Side-Chain Substitutions in a Minibinder for a GCN5-Related N-Acetyltransferase

A protein surface that mixes nonpolar and charged groups poses a chemical problem: a binder must cover the nonpolar groups without stripping water from charges that it cannot pair. The target here, a GCN5-related N-acetyltransferase, presented such a surface to a helical minibinder of 78 residues.

Target sequence: MTQIEPKTADLVAHYAVLTKETMPELARTTHRHWPVKNDHCFQRIVLDTVCGGVWYDHLARPAYKHLTRAQALQAISLCSDIIDGTADLNALNKQSLVWRGKLS

Starting binder sequence: MEAIIAEFFRRAPGLSEEEKVREARRLLERLGYGSRDPLFEDTLQRVARGGYPVAARRMRAHMRYFEAVARRARAAAQ

Folding the sequences together gives this model.
């Protein structure tokens, strides 16, 4: 029985699907109370949180080409927890904005 | 797929922790998943421990990823 370990590229592609398709769709339908709904907002929140600050200070652009395997797993785990409601998207968004000097 | 997940959660309250993990693994493998990756193991834990709405959302969110990994595994076995 053959099992294949996922490559970093597989994980990065999944992260992209979650932030560009899945989470925006949820924000428009079953999660209309979420503070953001656009792909770039979800990407900002998730990447800032994984990096612990403004992700531009930690990753070269474009981010998807520069995530390590560990970072991609962390990003997916965070997306999953946001979708489940076990991570507080409001708090994560506020923390991201604080790091960026847009909220005190 | 929804029907299969719902059936598991209908039966789960009568199962021990060990039985839940075993049946959750069988569920995921039947749906085309299976590997040693951390995402599969995380999903297994959520299905075994979580309630139906949380487990179903997590499964749906990862479905395309698991299907893609399974397709690569099948192709590699040829």
């Amino acid at each position: 029985m053959t099992q294949i370990e996922p490559k970093t590229a597989d994980l990065v592609a999944h992260y992209a699907v979650l932030t560009k398709e899945t989470m925006p769709e949820l924000a428009r339908t079953t999660h209309r109370h979420w503070p953001v709904k656009n792909d770039h907002c979800f990407q900002r929140i998730v990447l800032d949180t994984v990096c612990g600050g403004v992700w531009y200070d930690h990753l070269a652009r474009p981010a998807y080409k520069h995530l390590t395997r560990a970072q991609a797993l962390q990003a997916i785990s965070l997306c999953s927890d946001i979708i489940d409601g076990t991570a507080d998207l409001n708090a994560l968004n506020k923390q991201s904005l604080v790091w960026r000097g847009k909220l005190s | 797929m929804e029907a299969i997940i719902a059936e598991f959660f209908r039966r789960a309250p009568g199962l021990s922790e060990e039985e839940k993990v075993r049946e959750a693994r069988r569920l995921l493998e039947r749906l085309g998943y299976g590997s040693r990756d951390p995402l599969f193991e995380d999903t297994l834990q959520r299905v075994a421990r979580g309630g139906y709405p949380v487990a179903a959302r997590r499964m749906r969110a990862h479905m395309r990823y698991f299907e893609a990994v399974a397709r690569r595994a099948r192709a590699a076995a040829q």

All structures and binding effects described here were computed, and none was measured.

One side of the target site ran from a loop bearing Ile4, Pro6 and Lys7 into a helix bearing Asp10, Leu11 and His14. On the other, a helix displayed Leu73, Ile76, Ser80 and Ile83 alongside the acidic Asp81 and Asp84. The binder approached mainly with its third and fourth helices. Each mutant was made from the best design so far, and its mutations were carried forward only if predicted binding improved.

1. Y65L replaced a tyrosine in the binder's fourth helix that lay against target Pro6, Asp10, Leu11 and His14. In predicted binding, the mutant was a step back from the starting design. It could not be placed on the target with confidence, so the contacts of Leu65 were unknown. Leucine is nonpolar but shorter and branched, and probably could not cover the surface that a flat ring had covered.

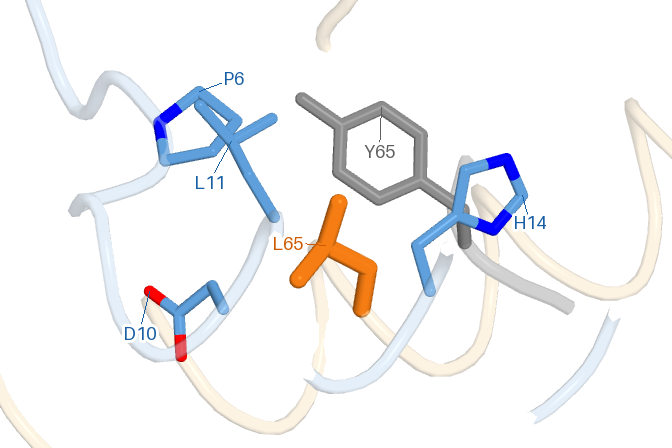
Binder mutation Y65L, with the old side chain in gray, the new one in orange, and target Pro6, Asp10, Leu11 and His14 in blue. Only one of the repeated predictions is pictured each time, with dashes for its possible hydrogen bonds; only those that persist from model to model count as bonds in the text.

2. A76L enlarged an alanine near the end of the binder's fourth helix that rested on target Ile4. The mutation was expected to leave binding about as it was. Leu76 only grazed Ile4, which suggested that the added carbons found little to bury at this edge of the interface.

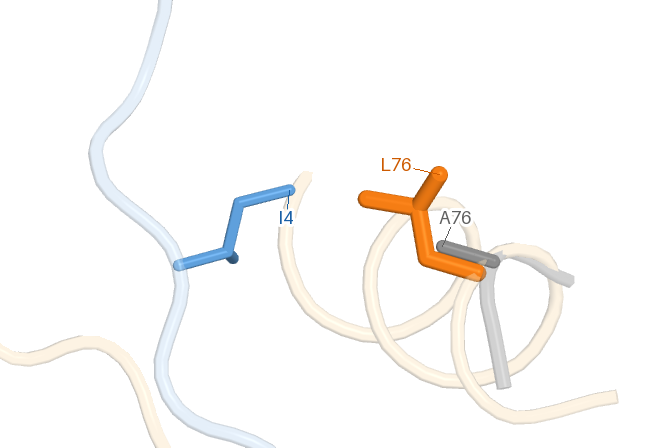
Binder mutation A76L beside target Ile4.

3. G50L+F66M changed a loop glycine and a fourth-helix phenylalanine of the binder, neither in steady contact with the target. Predicted affinity improved greatly, and both mutations were carried forward. Leu50 lay against target Asp84, while Met66 made no steady contact. The binder also shifted: its Arg46 gained packing on target Ser80 and a salt bridge to Asp84, and its Pro53 reached target Thr30. In exchange, binder Val54 left Asp84, and binder Arg58 lost its packing on Ser80 and its salt bridge to Asp81. The leucine contact and the fuller engagement of Arg46 may have supplied the gain, but neither mutation was tested alone.

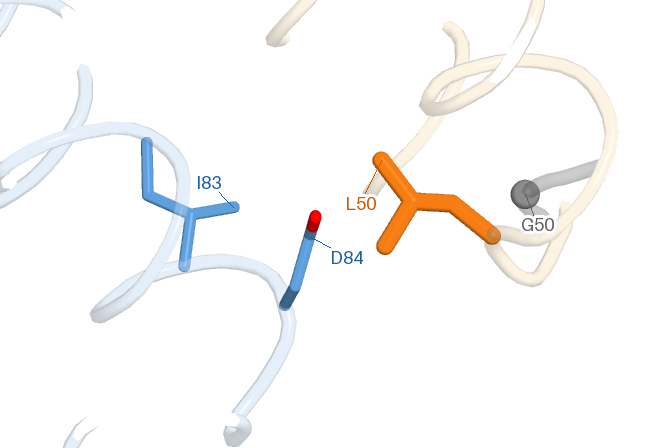
Binder mutation G50L near target Ile83 and Asp84, with the old binder laid onto the new pose.

4. R46Y+R57T removed two binder arginines. Arg46, in the third helix, had touched target Ser80 and Asp84 and formed salt bridges with Asp81 and Asp84. Arg57, in the fourth, had lain against target Glu25 and Leu26, pairing its charge with the glutamate. With both replaced, recognition of the target was predicted to deteriorate sharply. No reliable bound arrangement emerged. Loss of positive charge opposite acidic residues was a likely cause, although the pair did not reveal each mutation's share.

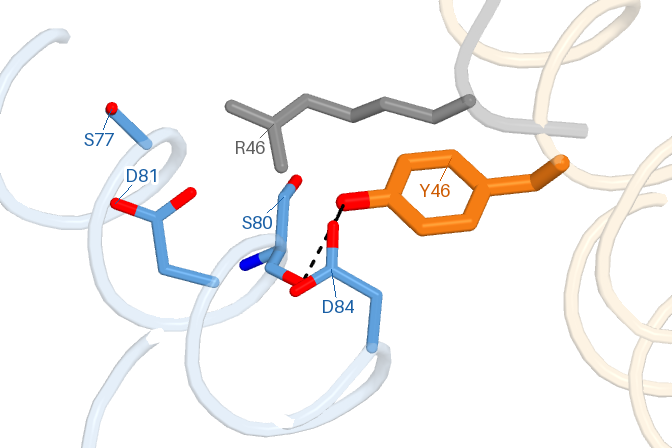
Binder mutation R46Y with target Ser77, Ser80, Asp81 and Asp84.

5. Y65F+A70L altered two residues of the binder's fourth helix: Tyr65, which covered target Pro6, Asp10, Leu11 and His14, and Ala70, which brushed target Ile4. Computed affinity stayed near that of the best design so far, and the pair was set aside. Phe65 kept the tyrosine's partners, and Leu70 still only brushed Ile4. The hydroxyl thus seemed unnecessary for packing, though opposing effects of the two mutations could have cancelled.

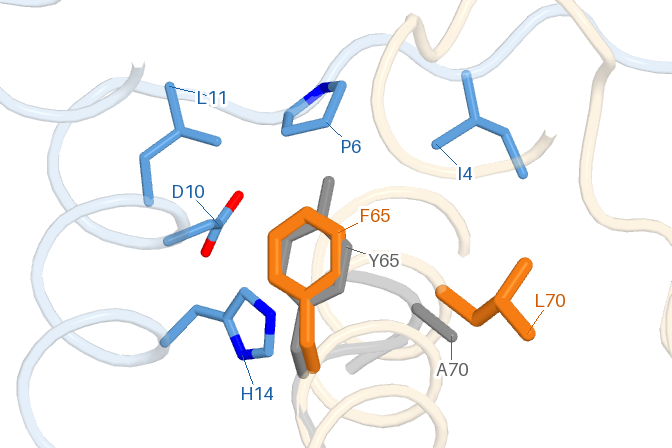
Binder mutations Y65F+A70L with target Ile4, Pro6, Asp10, Leu11 and His14.

6. R58F replaced a fourth-helix arginine of the binder that touched target Leu18 and hydrogen-bonded to Ser80. The prediction showed essentially no change in binding, and Arg58 was kept. Phe58 settled against target Leu18, Ser80 and Ile83, so broader nonpolar contact may have made up for the lost hydrogen bond.

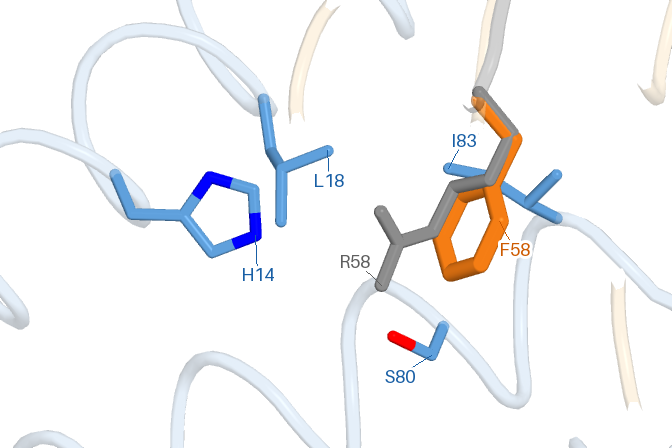
Binder mutation R58F among target His14, Leu18, Ser80 and Ile83.

7. R46L changed only the binder arginine that lay across target Ser80 and Asp84 and paired with Asp81 and Asp84. It was expected to weaken binding severely. The modelling gave no dependable complex. Leucine offers hydrocarbon surface but has neither the reach nor the charge of arginine, and presumably left the two carboxylates without their shared partner.

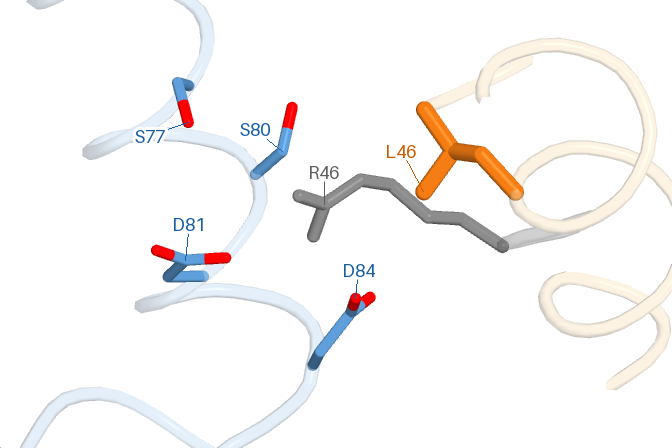
Binder mutation R46L, laid onto the earlier design's pose, with target Ser77, Ser80, Asp81 and Asp84.

8. A61I enlarged an alanine in the binder's fourth helix that only just reached target His14, Val17, Leu18 and Thr22. Modelled affinity rose above that of the best design so far, and the mutation was kept. Ile61 packed against target Thr22 and Ile83, apparently filling space that a methyl group had left open. Binder Asp37 and Pro38 gained contact with target Pro6 and Leu11, respectively, and binder Arg57 hydrogen-bonded to the backbone of Ile83. Meanwhile, binder Pro53 and Val54 drew away from target Thr30, and Val54 also from Leu26.

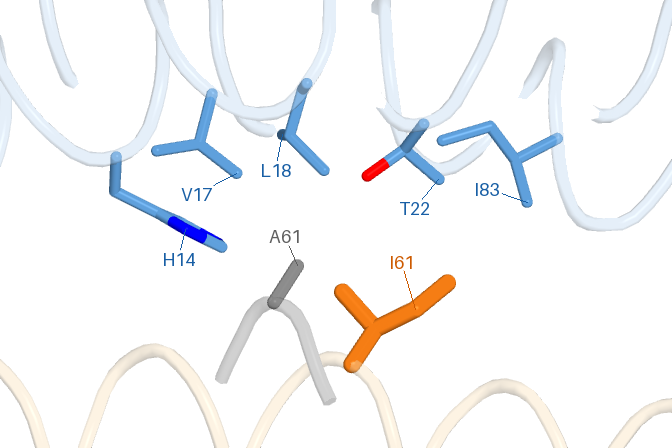
Binder mutation A61I among target His14, Val17, Leu18, Thr22 and Ile83.

9. R64E reversed the charge of a fourth-helix binder residue that rested on target Val17 and formed a salt bridge with Glu21. Recognition of the target was predicted to continue almost unaltered, and Arg64 stayed. Glu64 made no lasting contact, and binder Ile61 lost touch with target Thr22. The lost contacts did not explain the neutral result, although a salt bridge exposed to water often contributes little.

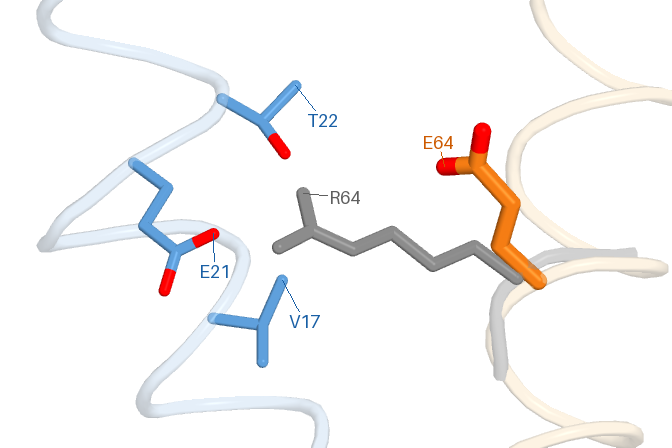
Binder mutation R64E with target Val17, Glu21 and Thr22.

10. A24L+R58D changed binder Ala24, a second-helix residue with no steady target contact, and Arg58, which now packed against and hydrogen-bonded to target Ser80 and paired with Asp84. Computed affinity decreased steeply. The mutant had no trustworthy placement. Since uncharged phenylalanine had been tolerated at position 58 in an earlier design, repulsion between Asp58 and the target's aspartates was a likelier cause than loss of arginine alone. An effect of Leu24 on the binder's fold could not be excluded.

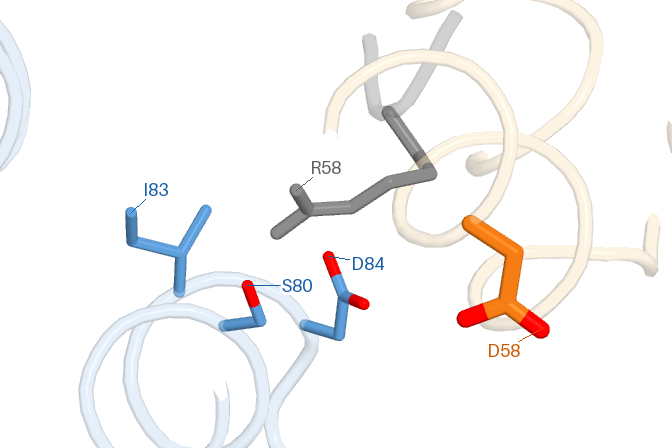
Binder mutation R58D, laid onto the earlier design's pose, with target Ser80, Ile83 and Asp84.

11. D37Y replaced an aspartate in the loop before the binder's third helix, where it touched target Pro6. The predicted result was a large regression in binding. No new contacts could be assigned with confidence. Aromatic rings often pack well against proline, but this loop may have lacked room for one, or may have relied on aspartate to cap the helix that followed.

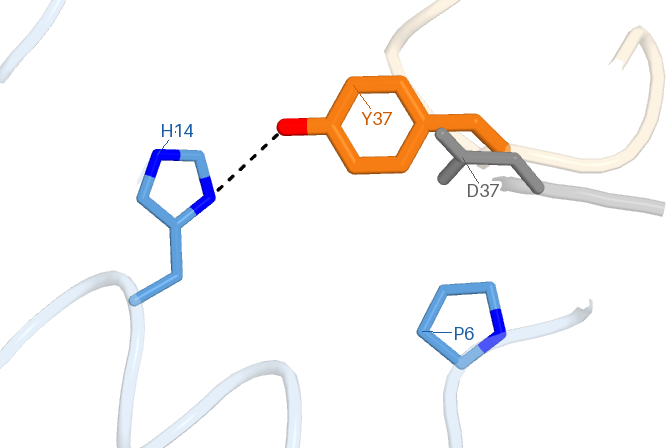
Binder mutation D37Y near target Pro6 and His14.

12. R46Y, now made alone, replaced the binder arginine that touched target Ser80 and bridged Asp81 and Asp84. Binding was expected to be far weaker. The position of the mutant on the target remained uncertain. With an aliphatic and an aromatic replacement both faring poorly, the likely requirement here was a positive charge able to reach both aspartates.

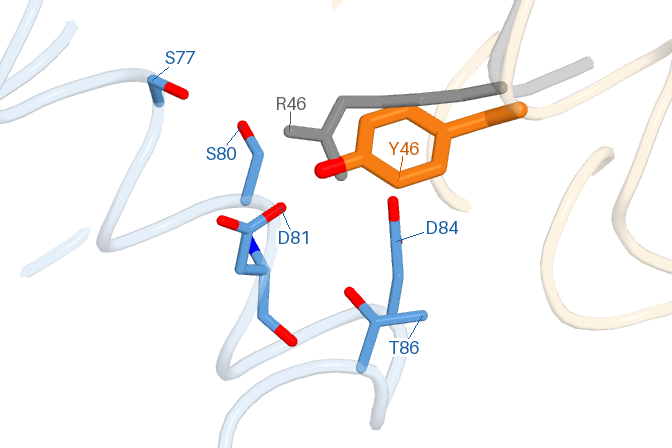
Binder mutation R46Y, laid onto the earlier design's pose, with target Ser77, Ser80, Asp81, Asp84 and Thr86.

13. Y65S put a small polar residue in place of the binder ring that lay on target Pro6, Leu11 and His14. Predicted affinity was greatly diminished, and no convincing complex was obtained. Serine kept a hydroxyl but gave up nearly all the nonpolar surface. Together with the milder loss for leucine in the starting design, this pointed to the ring as the useful part of tyrosine.

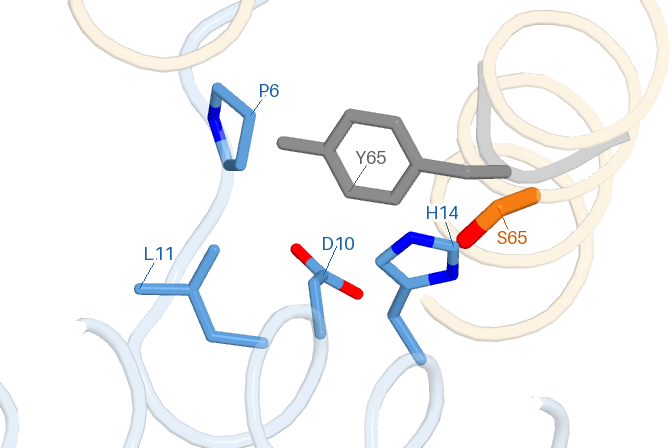
Binder mutation Y65S, laid onto the earlier design's pose, with target Pro6, Asp10, Leu11 and His14.

14. Y65F, made alone, removed only the hydroxyl from the same binder tyrosine over target Pro6, Leu11 and His14. Recognition of the target was predicted to improve, and the mutation was carried forward. Phe65 contacted Pro6, Asp10 and His14. Binder Pro38 and Leu39 lost contact with Leu11, and Pro38 also with Pro6, while binder Arg72 came against target Lys7 despite their like charges. The ring may have seated more easily without a hydroxyl to desolvate. The neutral result of mutant 5 could have reflected either its Leu70 or its lack of Ile61.

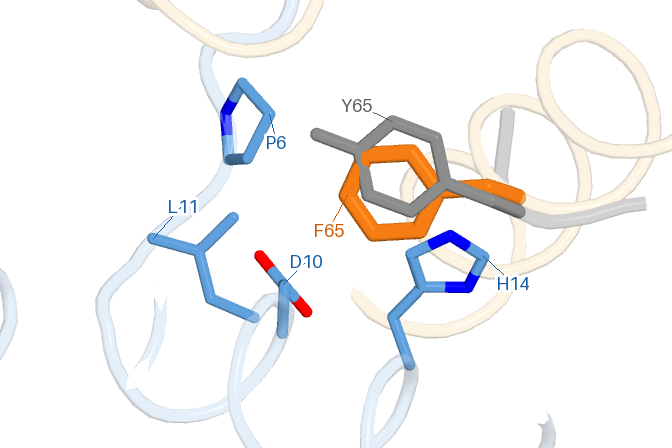
Binder mutation Y65F with target Pro6, Asp10, Leu11 and His14.

15. S35N lengthened a binder loop serine that sat against target Pro6. Computed affinity decreased relative to the best design so far. Asn35 lost that contact and only skimmed target Ile4, so the larger amide probably fitted less well between the two loops. Binder Arg58 gained a hydrogen bond to the backbone of target Ser80, and Phe65 reached target Leu11, but these evidently did not compensate.

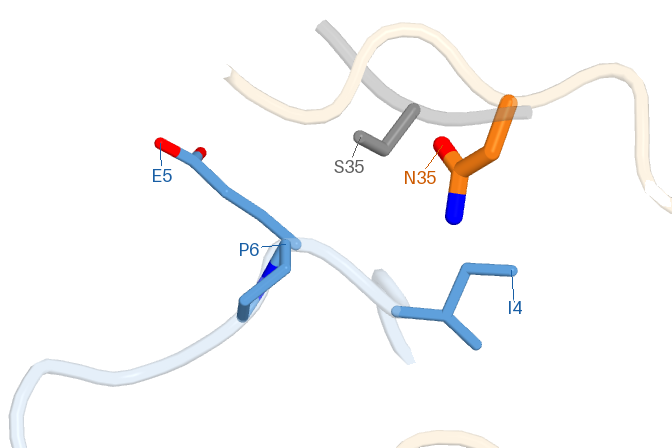
Binder mutation S35N beside target Ile4, Glu5 and Pro6.

16. D37W placed an indole ring where the binder's loop aspartate touched target Pro6. In predicted binding, the mutant fell far behind the best design so far. Trp37 still touched Pro6, but binder Arg46 lost its salt bridge to target Asp84, its packing on Ser80 and its hydrogen bond to the Ser77 backbone. Binder Asp42 also approached the like charge of target Asp81. New links from Arg46 to target Thr86 and from binder Arg58 to Asp81 did not offset this. Bulk in the loop appeared to disturb the fit along the third helix, consistent with the result for tyrosine.

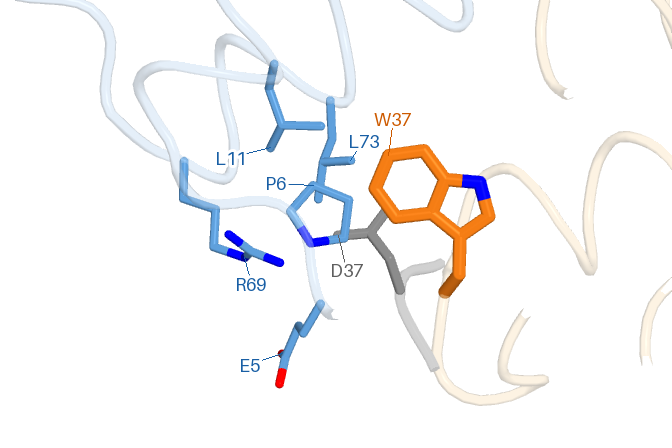
Binder mutation D37W with target Glu5, Pro6, Leu11, Arg69 and Leu73.

17. A70R introduced a long, charged side chain at a fourth-helix binder alanine that lightly touched target Ile4. It was expected to weaken binding greatly. Arg70 packed against Ile4, and binder Pro38, Ile61 and Phe65 gained contact with target Pro6, Ile83 and Leu11, respectively. However, binder Asp37 left Pro6, and Arg46 lost its hydrogen bond to the backbone of target Ser77. These exchanges did not readily explain so large a loss.

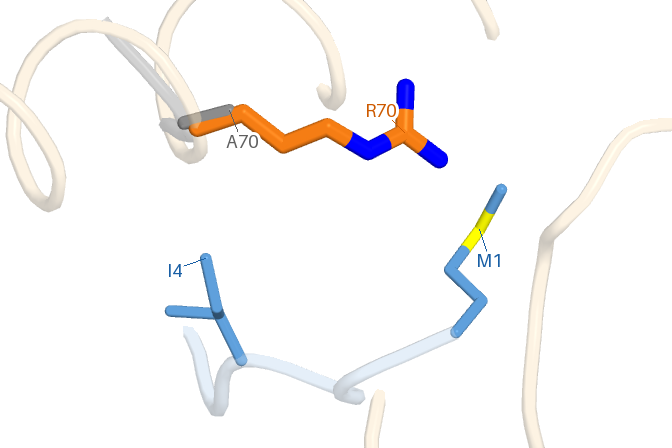
Binder mutation A70R near target Met1 and Ile4.

18. L39V+M66Y shortened binder Leu39, which rested on target Ile76 from the third helix, and enlarged binder Met66, which grazed target Ile4 and Pro6. Modelled affinity was much diminished, and the bound arrangement was unresolved. Valine may have fallen short of Ile76, or tyrosine may have crowded the target loop; the two effects were not separated.

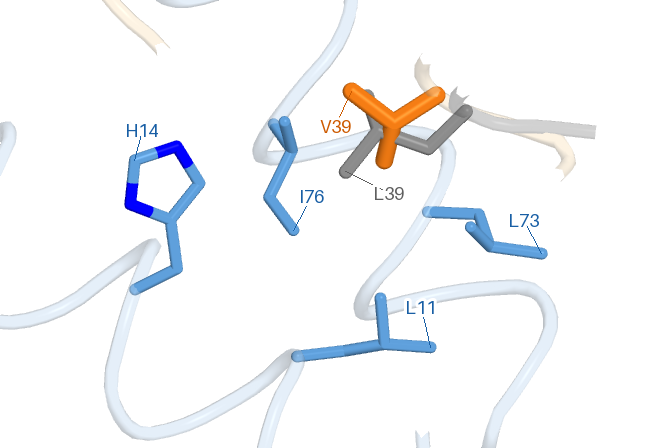
Binder mutation L39V with target Leu11, His14, Leu73 and Ile76.

19. R57I+A70M replaced binder Arg57, which hydrogen-bonded to the backbone of target Ile83, and Ala70, which brushed target Ile4. With both mutations made, recognition was predicted to deteriorate severely. No reliable contacts could be read. The isoleucine side chain cannot form that hydrogen bond, and methionine added length where arginine had been unfavorable. Yet leucine at position 70 had been tolerated in mutant 5, and neither mutation could be singled out.

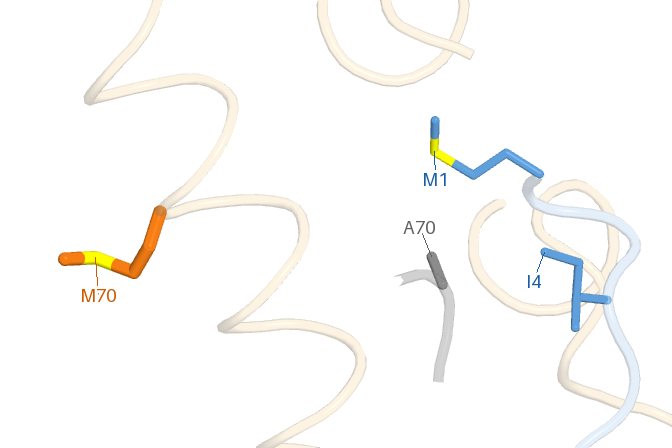
Binder mutation A70M, laid onto the earlier design's pose, with target Met1 and Ile4.

The best design overall was mutant 14, which carried G50L+A61I+Y65F+F66M. Its interface was modelled with confidence, and its predicted binding was far better than that of the starting design.

Final binder sequence: MEAIIAEFFRRAPGLSEEEKVREARRLLERLGYGSRDPLFEDTLQRVARLGYPVAARRMRIHMRFMEAVARRARAAAQ

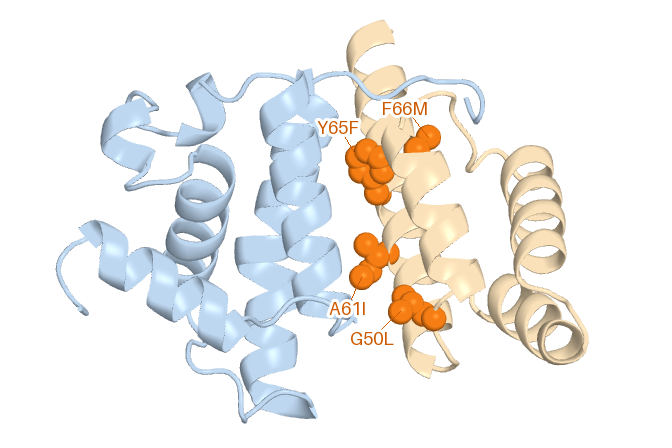
The whole final complex, with the target in pale blue, the binder in pale orange, and the side chains that differ from the start as orange spheres.

Taken together, the predictions favored a binder with two chemically different anchors. One was Arg46, whose charge spanned target Asp81 and Asp84. The other was an aromatic ring at position 65, preferably phenylalanine, over target Pro6, Asp10 and His14. They also favored isoleucine over alanine at binder position 61, although its contacts varied between models, and Leu50 with Met66 as a pair. Binder Leu39 on target Ile76 and binder Arg57 at the backbone of target Ile83 seemed worth keeping, on the weaker evidence of double mutants.

The predictions allowed latitude at binder positions 64 and 76, and accepted either arginine or phenylalanine at 58. They disfavored uncharged replacements for Arg46, loss of the ring at 65, arginine at 70 and probably an acid at 58. Beside target Pro6, they preferred the binder's compact Ser35 and Asp37 to every larger side chain tried.